# Substitutions in a nanobody against a Microbulbifer DUF4174 protein

An arginine stands out from one strand of the target, a DUF4174 domain-containing protein from Microbulbifer, and meets four residues of the starting nanobody at once. Every structure and binding outcome described here is computed, and none comes from an experiment.

Target sequence: MKSLVFTTLCLLLAQAGNAEDEGMENLSPLQWQNRILLVRSPKAAPDAEHQLRAAETAISERHLLWFLITAEGIRTNHAGTVSKQFTPNILERYFADQGTNVVLIGKDGGVKARARSLDLEAIFSLIDSMPMRREEMRRQAE

Starting nanobody: EVQLVESGGGVVQPGGSLRLSCVASRIDIDDQPNAWYRQTPGNQRDWLATILDDGSIYYADSVKGRFTVSRDNAKNTVYLQMNSLRPEDTALYYCRDTNSSYWGQGTLVTVSS

Co-folded model of the target and the binder:
Amino acid sequence: MKSLVFTTLCLLLAQAGNAEDEGMENLSPLQWQNRILLVRSPKAAPDAEHQLRAAETAISERHLLWFLITAEGIRTNHAGTVSKQFTPNILERYFADQGTNVVLIGKDGGVKARARSLDLEAIFSLIDSMPMRREEMRRQAE
Amino acid sequence: EVQLVESGGGVVQPGGSLRLSCVASRIDIDDQPNAWYRQTPGNQRDWLATILDDGSIYYADSVKGRFTVSRDNAKNTVYLQMNSLRPEDTALYYCRDTNSSYWGQGTLVTVSS
């Protein structure tokens, strides 16, 4: 029944307003997949995006996704879209305290570090000290 | 007990302006981030803007360039200046302290010719 299929498609399109807001609303979908670095720009560093993109290999090796929160929106190395709920959810949960401009979140979803300034060498060293990261490196060496 | 009271809503024609106020009691308005939201019947609240303790302000794309947040610590008040209003801006407007579950009572804005 071709008209029934067309009616079903029209019903799906009628729900497009809700579907258009289906991008990632928070970090929960990334748990156990990625480590997360949240960075307020330019507060954390005036050249934060440049530093992050220049370190692409080291970031990728650690399964690290970064989200740069700017006045103009979210910039990220995550391939998916974020919903309009993402920014307020991130600000409320991770940036309510004065002086926090960088947050590192482990694969377990727990906050591992907070800082005023972006220091990628310190972030990588901290990640490399974590048990799950050490196991990942051991498996790669096999 | 912490309370947030919105005011300044009303009826305005398209293209018009309104300034909303959010007055805090029993807390200092600059001790926690504050946010503006709006809601139409049957829908989730839409985030509009957040002002952080350090004065940084973030806006939703739908209101950038039209809405401006400011804070007056002496009056313990956060403002939402709304310009170039459109019919789709018709909603109940709320402010909140982002570290608490408290919502203000809301102030109604109607944009209609």
């Amino acid at each position: 029944m071709k008209s029934l299929v067309f009616t079903t498609l029209c019903l799906l399109l009628a729900q497009a307003g809700n579907a258009e807001d289906e991008g990632m609303e928070n970090l929960s979908p990334l748990q156990w997949q990625n480590r997360i670095l949240l960075v307020r720009s330019p507060k954390a560093a005036p050249d934060a995006e440049h530093q992050l993109r220049a370190a692409e290999t080291a970031i990728s090796e650690r399964h690290l996704l970064w989200f740069l929160i700017t006045a103009e929106g979210i910039r990220t190395n995550h391939a998916g879209t974020v919903s309009k709920q993402f920014t307020p959810n991130i600000l409320e949960r991770y940036f309510a305290d004065q002086g926090t401009n960088v947050v590192l979140i482990g694969k377990d979803g727990g906050v591992k570090a907070r800082a005023r300034s972006l220091d990628l060498e310190a972030i990588f060293s901290l990640i490399d000290s974590m048990p799950m990261r050490r196991e990942e490196m051991r498996r790669q060496a096999e | 007990e912490v309370q947030l009271v919105e005011s300044g809503g009303g009826v305005v024609q398209p293209g018009g302006s309104l300034r909303l106020s959010c007055v805090a009691s029993r807390i200092d308005i600059d001790d926690q981030p504050n946010a503006w939201y709006r809601q139409t019947p049957g829908n989730q609240r839409d985030w509009l803007a957040t002002i952080l303790d350090d004065g940084s302000i973030y806006y939703a794309d739908s209101v950038k360039g039209r809405f401006t947040v400011s804070r007056d610590n002496a009056k313990n008040t956060v403002y939402l200046q709304m310009n170039s209003l459109r019919p789709e801006d018709t909603a109940l407007y709320y402010c909140r302290d982002t570290n608490s579950s408290y919502w203000g009572q809301g102030t109604l804005v109607t944009v209609s010719s």

Numbering runs sequentially along each chain, following no antibody scheme. The arginine is target Arg40, which, like nearby Lys43, faces the binder's CDR2 loop. A target helix carrying Thr87, Pro88, Leu91 and Glu92 meets the framework, CDR2 and CDR3, while CDR1 touches a target loop at Ala96. Each mutant is compared with the parent sequence, meaning the best design so far.

1. Aspartate in place of binder Ser56 gives greatly improved predicted binding. The CDR2 serine hydrogen-bonds to target Arg40, whereas aspartate forms salt bridges with both Arg40 and Lys43 and rests against the lysine. Binder Leu52 also gains contact with target Leu91. A negative charge beside two positive ones probably explains the gain, and the substitution is kept.

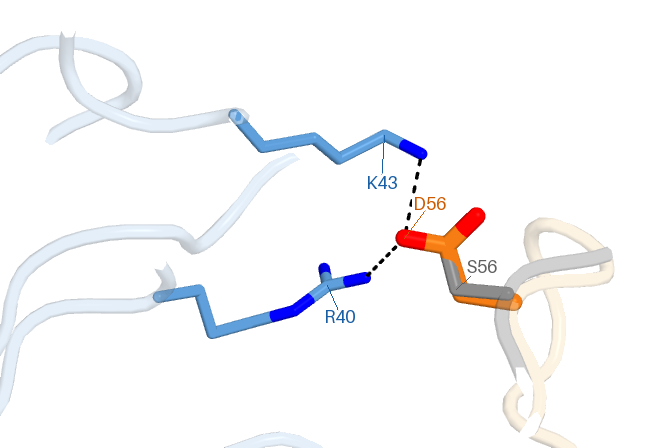
Aspartate in place of binder Ser56 beside target Arg40 and Lys43, with the old side chain gray, the new one orange and target residues blue. These views use one predicted model apiece and draw its polar contacts as dashes; some don't hold up in repeat predictions, and the text doesn't count them.

2. Introducing leucine in place of binder Thr98 and arginine in place of Ser101 is predicted to raise binding. In CDR3, leucine lies against target Glu92 as threonine does, and arginine grazes that glutamate where serine has no steady contact. Binder Tyr37 loses its hydrogen bond to Glu92, and binder Leu52 leaves target Leu91. Better packing or charge attraction could be responsible, but neither substitution can be credited alone. Both carry forward.

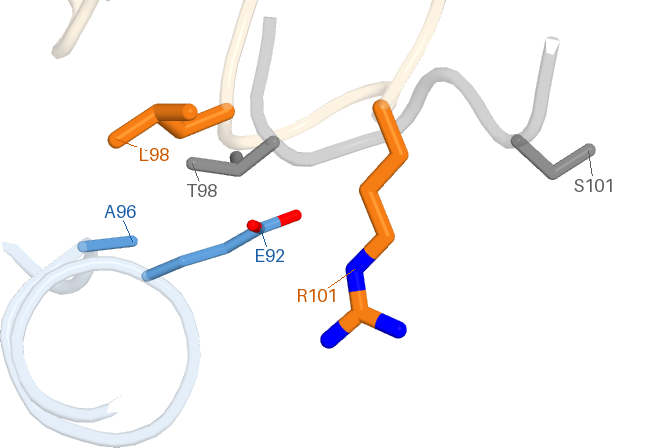
Leucine in place of binder Thr98 and arginine in place of Ser101, with target Glu92 and Ala96.

3. The binder bearing methionine in place of both Leu52 and Leu98 is expected to engage the target far less tightly than the parent sequence does. Binder Met52 retains target Arg40 and Phe95 and adds Leu91, while binder Met98 still touches target Glu92. These contacts do not explain the loss, and both leucines stay.

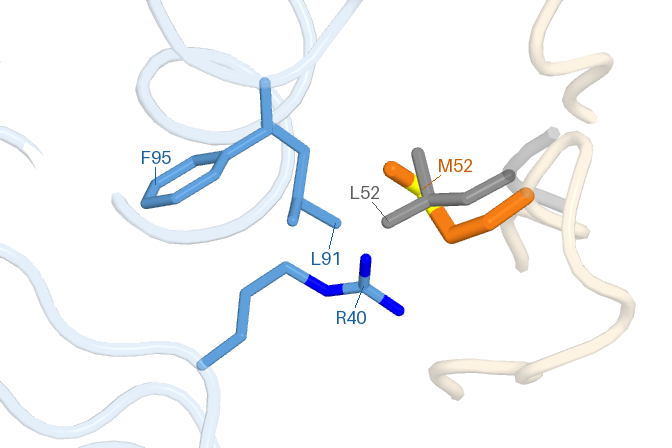
Methionine in place of binder Leu52, with target Arg40, Leu91 and Phe95.

4. With threonine in place of binder Tyr58 and isoleucine in place of Leu98, predicted binding gets much worse. The CDR2 tyrosine hydrogen-bonds to target Arg40 and lies against Ile69, Thr70 and Leu91, while the leucine touches target Glu92. The mutant cannot be placed reliably on the target. Losing the ring is a plausible cause, although the two substitutions are not separated here. Neither is kept.

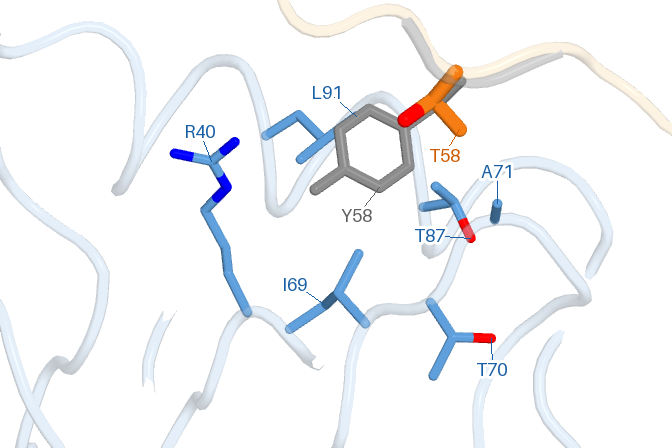
Threonine in place of binder Tyr58, overlaid on the parent's pose, with target Arg40, Ile69, Thr70 and Leu91.

5. Serine in place of binder Pro33 gives improved predicted binding. This CDR1 serine preserves proline's contact with target Ala96 and adds a hydrogen bond to its backbone. Binder Asp53 and Asn99 also gain hydrogen bonds, to the backbones of target Gln98 and Ala96 respectively. A small residue without proline's rigid ring may let the loops settle together. Ser33 joins the parent sequence.

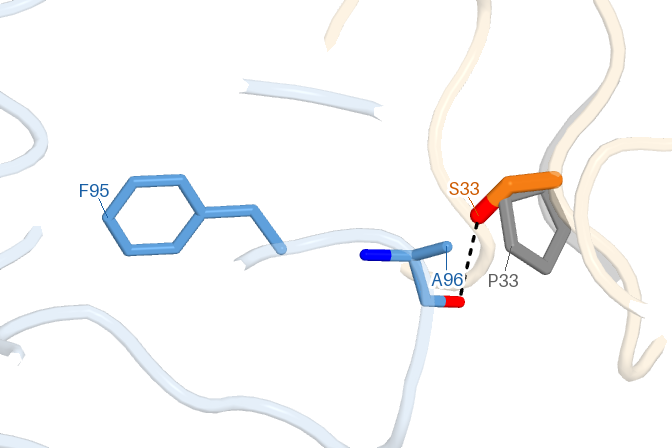
Serine in place of binder Pro33, with target Phe95 and Ala96.

6. Introducing valine in place of binder Ile29 is predicted to leave binding about intact. Neither side chain makes steady contact with the target from this CDR1 position, which probably explains why trimming one carbon matters little. The parent sequence stands.

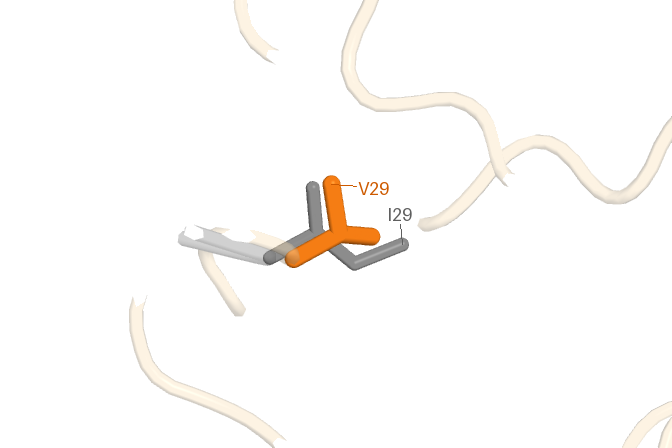
Valine in place of binder Ile29, with no target residue close enough to draw.

7. The binder bearing valine in place of Ile29 and arginine in place of Ser100 is expected to engage about as tightly as the parent sequence. Neither position holds a steady target contact before or after, so the added charge apparently finds no partner. Neither substitution is retained.

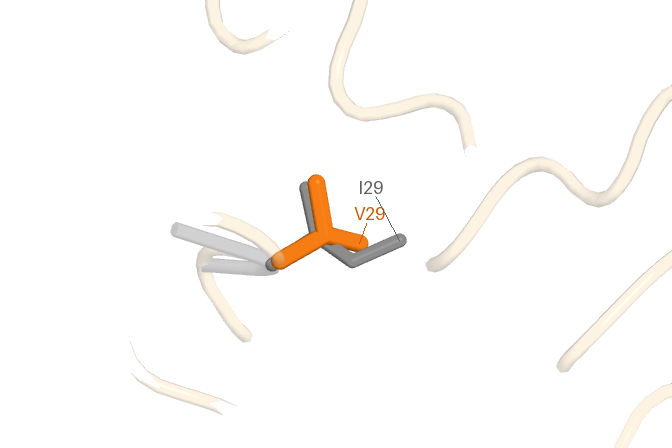
Valine in place of binder Ile29 in the double mutant, with no target residue near enough to show.

8. With glycine in place of binder Asn99, predicted binding stays roughly where it is. The CDR3 asparagine hydrogen-bonds to target Asp97 and the Ala96 backbone, and glycine keeps neither bond. Such bonds may be worth little overall because water can satisfy the same groups. Asn99 remains.

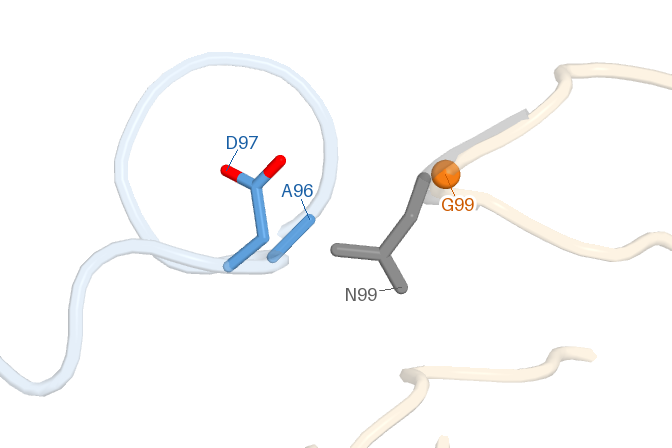
Glycine in place of binder Asn99, with target Ala96 and Asp97.

9. Leucine in place of binder Tyr58 gives far poorer predicted binding. Leucine still reaches target Leu91 but loses Ile69, Thr70 and the hydrogen bond to Arg40. Hydrophobicity alone seems insufficient where tyrosine offers both a broad ring and a polar tip. The substitution is dropped.

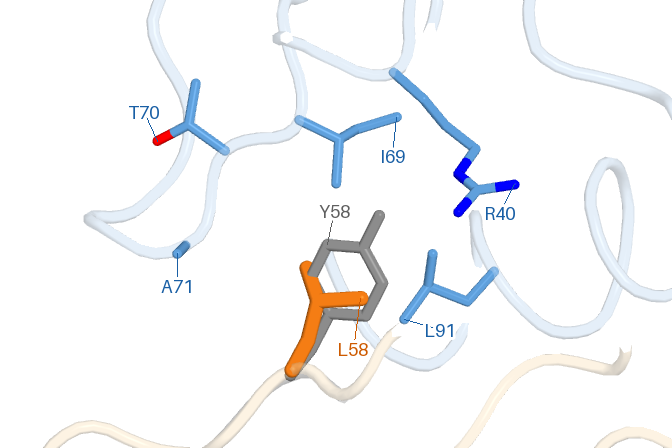
Leucine in place of binder Tyr58, with target Arg40, Ile69, Thr70 and Leu91.

10. Introducing alanine in place of binder Ser33 leaves predicted binding essentially intact. Alanine touches target Ala96 without serine's hydrogen bond, and the bond from binder Asp53 to target Gln98 also disappears. This suggests that serine's advantage over proline owes more to size or backbone freedom than to those bonds. Ser33 stays.

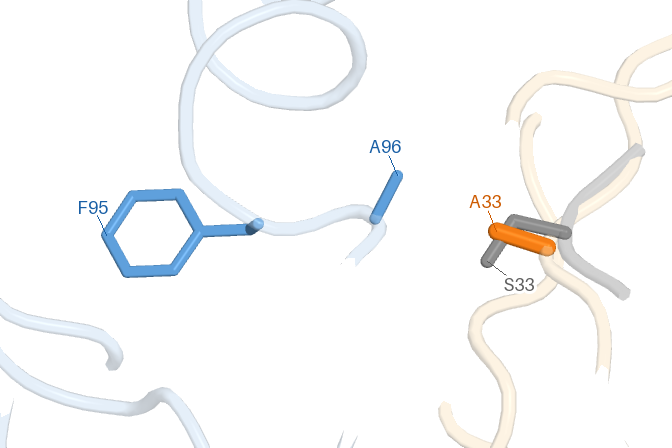
Alanine in place of binder Ser33, with target Phe95 and Ala96.

11. The binder bearing leucine in place of Ser33 is predicted to engage far less tightly than the parent sequence. Leucine touches target Ala96 but loses the same bonds as alanine. In addition, binder Leu52 leaves target Phe95, and binder Asn99 loses its bond to target Ala96. The larger side chain probably wedges the surfaces apart, and it is not kept.

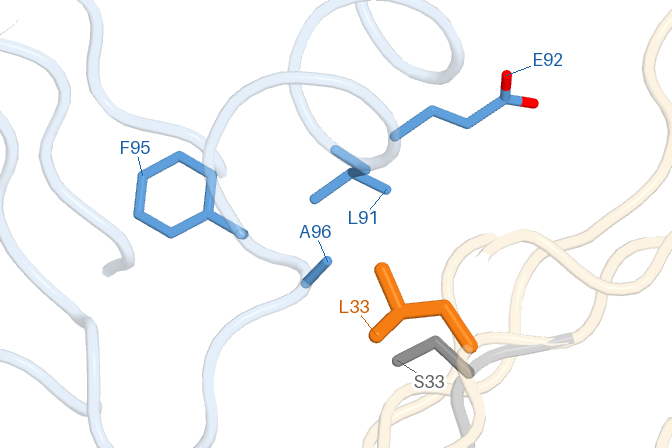
Leucine in place of binder Ser33, with target Leu91, Glu92, Phe95 and Ala96.

12. With valine in place of binder Tyr58 and asparagine in place of Arg96, modelled binding gets much worse. Neither new residue holds the target steadily, so the tyrosine's contacts and the arginine's salt bridge to target Glu92 vanish. The nanobody shifts, parting its Ser33 from target Ala96 and its Asp46 from target Lys84. Either substitution could contribute, and both are discarded.

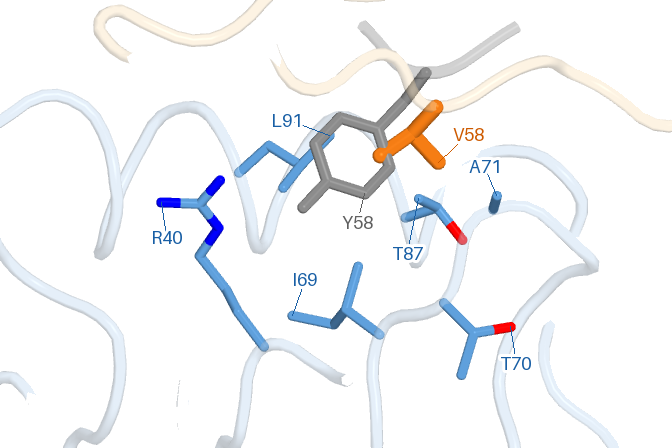
Valine in place of binder Tyr58, with target Arg40, Ile69, Thr70 and Leu91.

13. Asparagine in place of binder Arg96, on its own, gives poorer predicted binding. The shorter, neutral CDR3 side chain loses the salt bridge to target Glu92, and binder Ser33 no longer nestles against target Ala96. Binder Arg101 forms its own bridge to Glu92, perhaps softening the loss. The milder drop suggests that Val58 adds to the damage in the previous mutant. Arg96 stays.

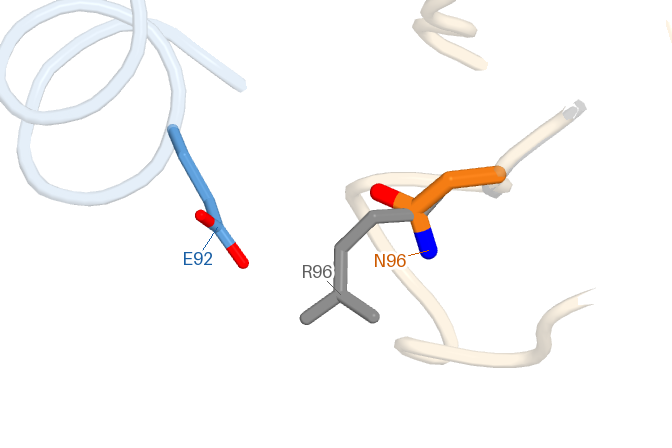
Asparagine in place of binder Arg96, with target Glu92.

14. Introducing valine in place of binder Leu98 is expected to leave binding about the same. Both hydrophobic side chains lie against target Glu92. Binder Tyr37 regains its hydrogen bond to that glutamate while binder Asp46 loses its salt bridge to target Lys84, changes that may offset each other. The parent sequence keeps Leu98.

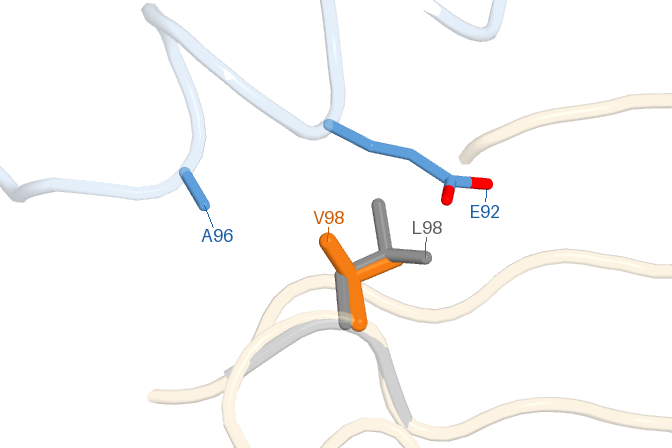
Valine in place of binder Leu98, with target Glu92 and Ala96.

15. The binder bearing arginine in place of Tyr58 is predicted to engage far less tightly than the parent sequence. No dependable bound arrangement emerges, so the new contacts are unknown. Arginine removes the ring that covers target Ile69, Thr70 and Leu91, and its charge might also repel target Arg40. Tyrosine is retained.

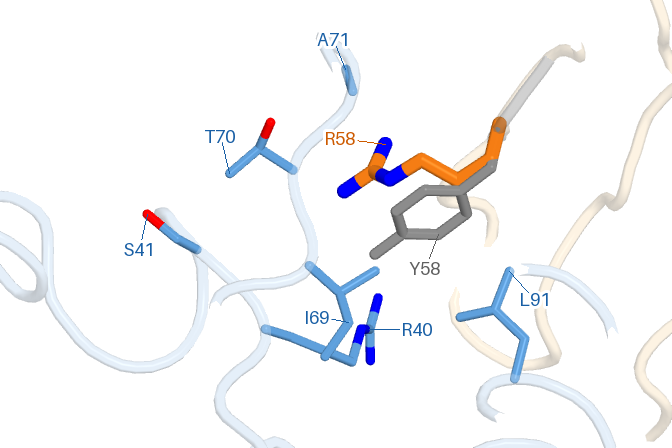
Arginine in place of binder Tyr58, overlaid on the parent's pose, with target Arg40, Ile69, Thr70 and Leu91.

16. With phenylalanine in place of binder Thr50, computed binding gets much worse. The CDR2 threonine touches only target Leu91, whereas the ring also reaches Pro88 and Glu92. However, binder Leu52 loses target Arg40 and Phe95, suggesting that bulk against the helix disturbs the neighbouring fit. Thr50 stays.

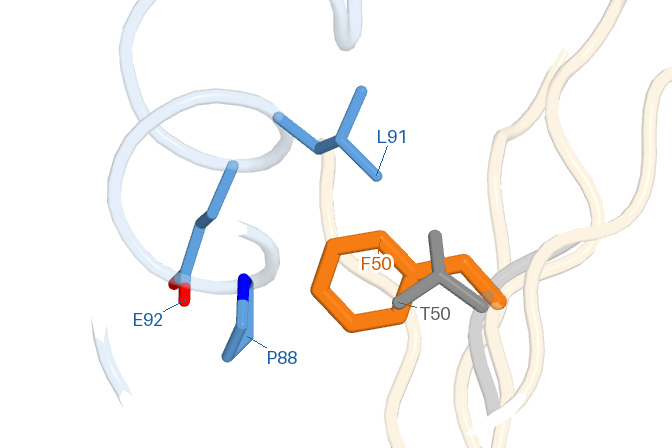
Phenylalanine in place of binder Thr50, with target Pro88, Leu91 and Glu92.

The best design overall is mutant 5, which differs from the start by carrying Ser33, Asp56, Leu98 and Arg101. Its predicted binding is far better than the starting nanobody's, and its interface is modelled with confidence.

Final nanobody: EVQLVESGGGVVQPGGSLRLSCVASRIDIDDQSNAWYRQTPGNQRDWLATILDDGDIYYADSVKGRFTVSRDNAKNTVYLQMNSLRPEDTALYYCRDLNSRYWGQGTLVTVSS

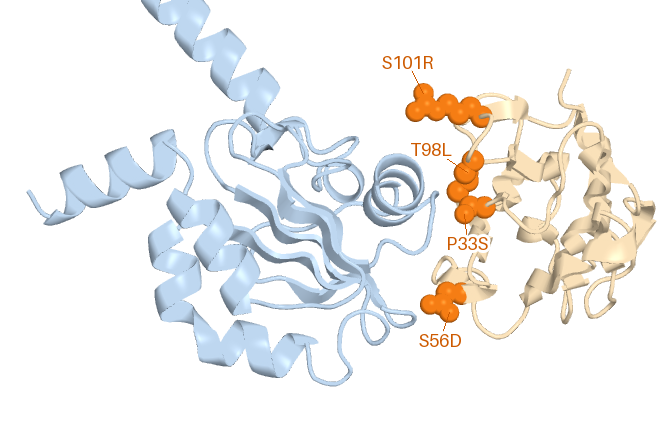
The whole final complex, with the target pale blue, the binder pale orange and side chains that differ from the start as orange spheres.

Against this target, the predictions favor an acidic CDR2, with binder Asp54 and Asp56 facing target Arg40 and Lys43. They also favor tyrosine at binder position 58, bonding to target Arg40 and covering Ile69, Thr70 and Leu91. Around target Glu92, they prefer arginine at binder position 96 and accept leucine or valine at 98. Binder position 33 does best with serine or alanine against target Ala96, and position 50 with compact threonine against the helix. Binder Trp47 and Leu52 supply further packing, although neither they nor Asp54 are tested individually, while positions 29, 99 and 100 tolerate the substitutions tried. The predictions argue against replacing binder Tyr58 or Arg96, adding bulk at 33 or 50, and pairing methionines at 52 and 98.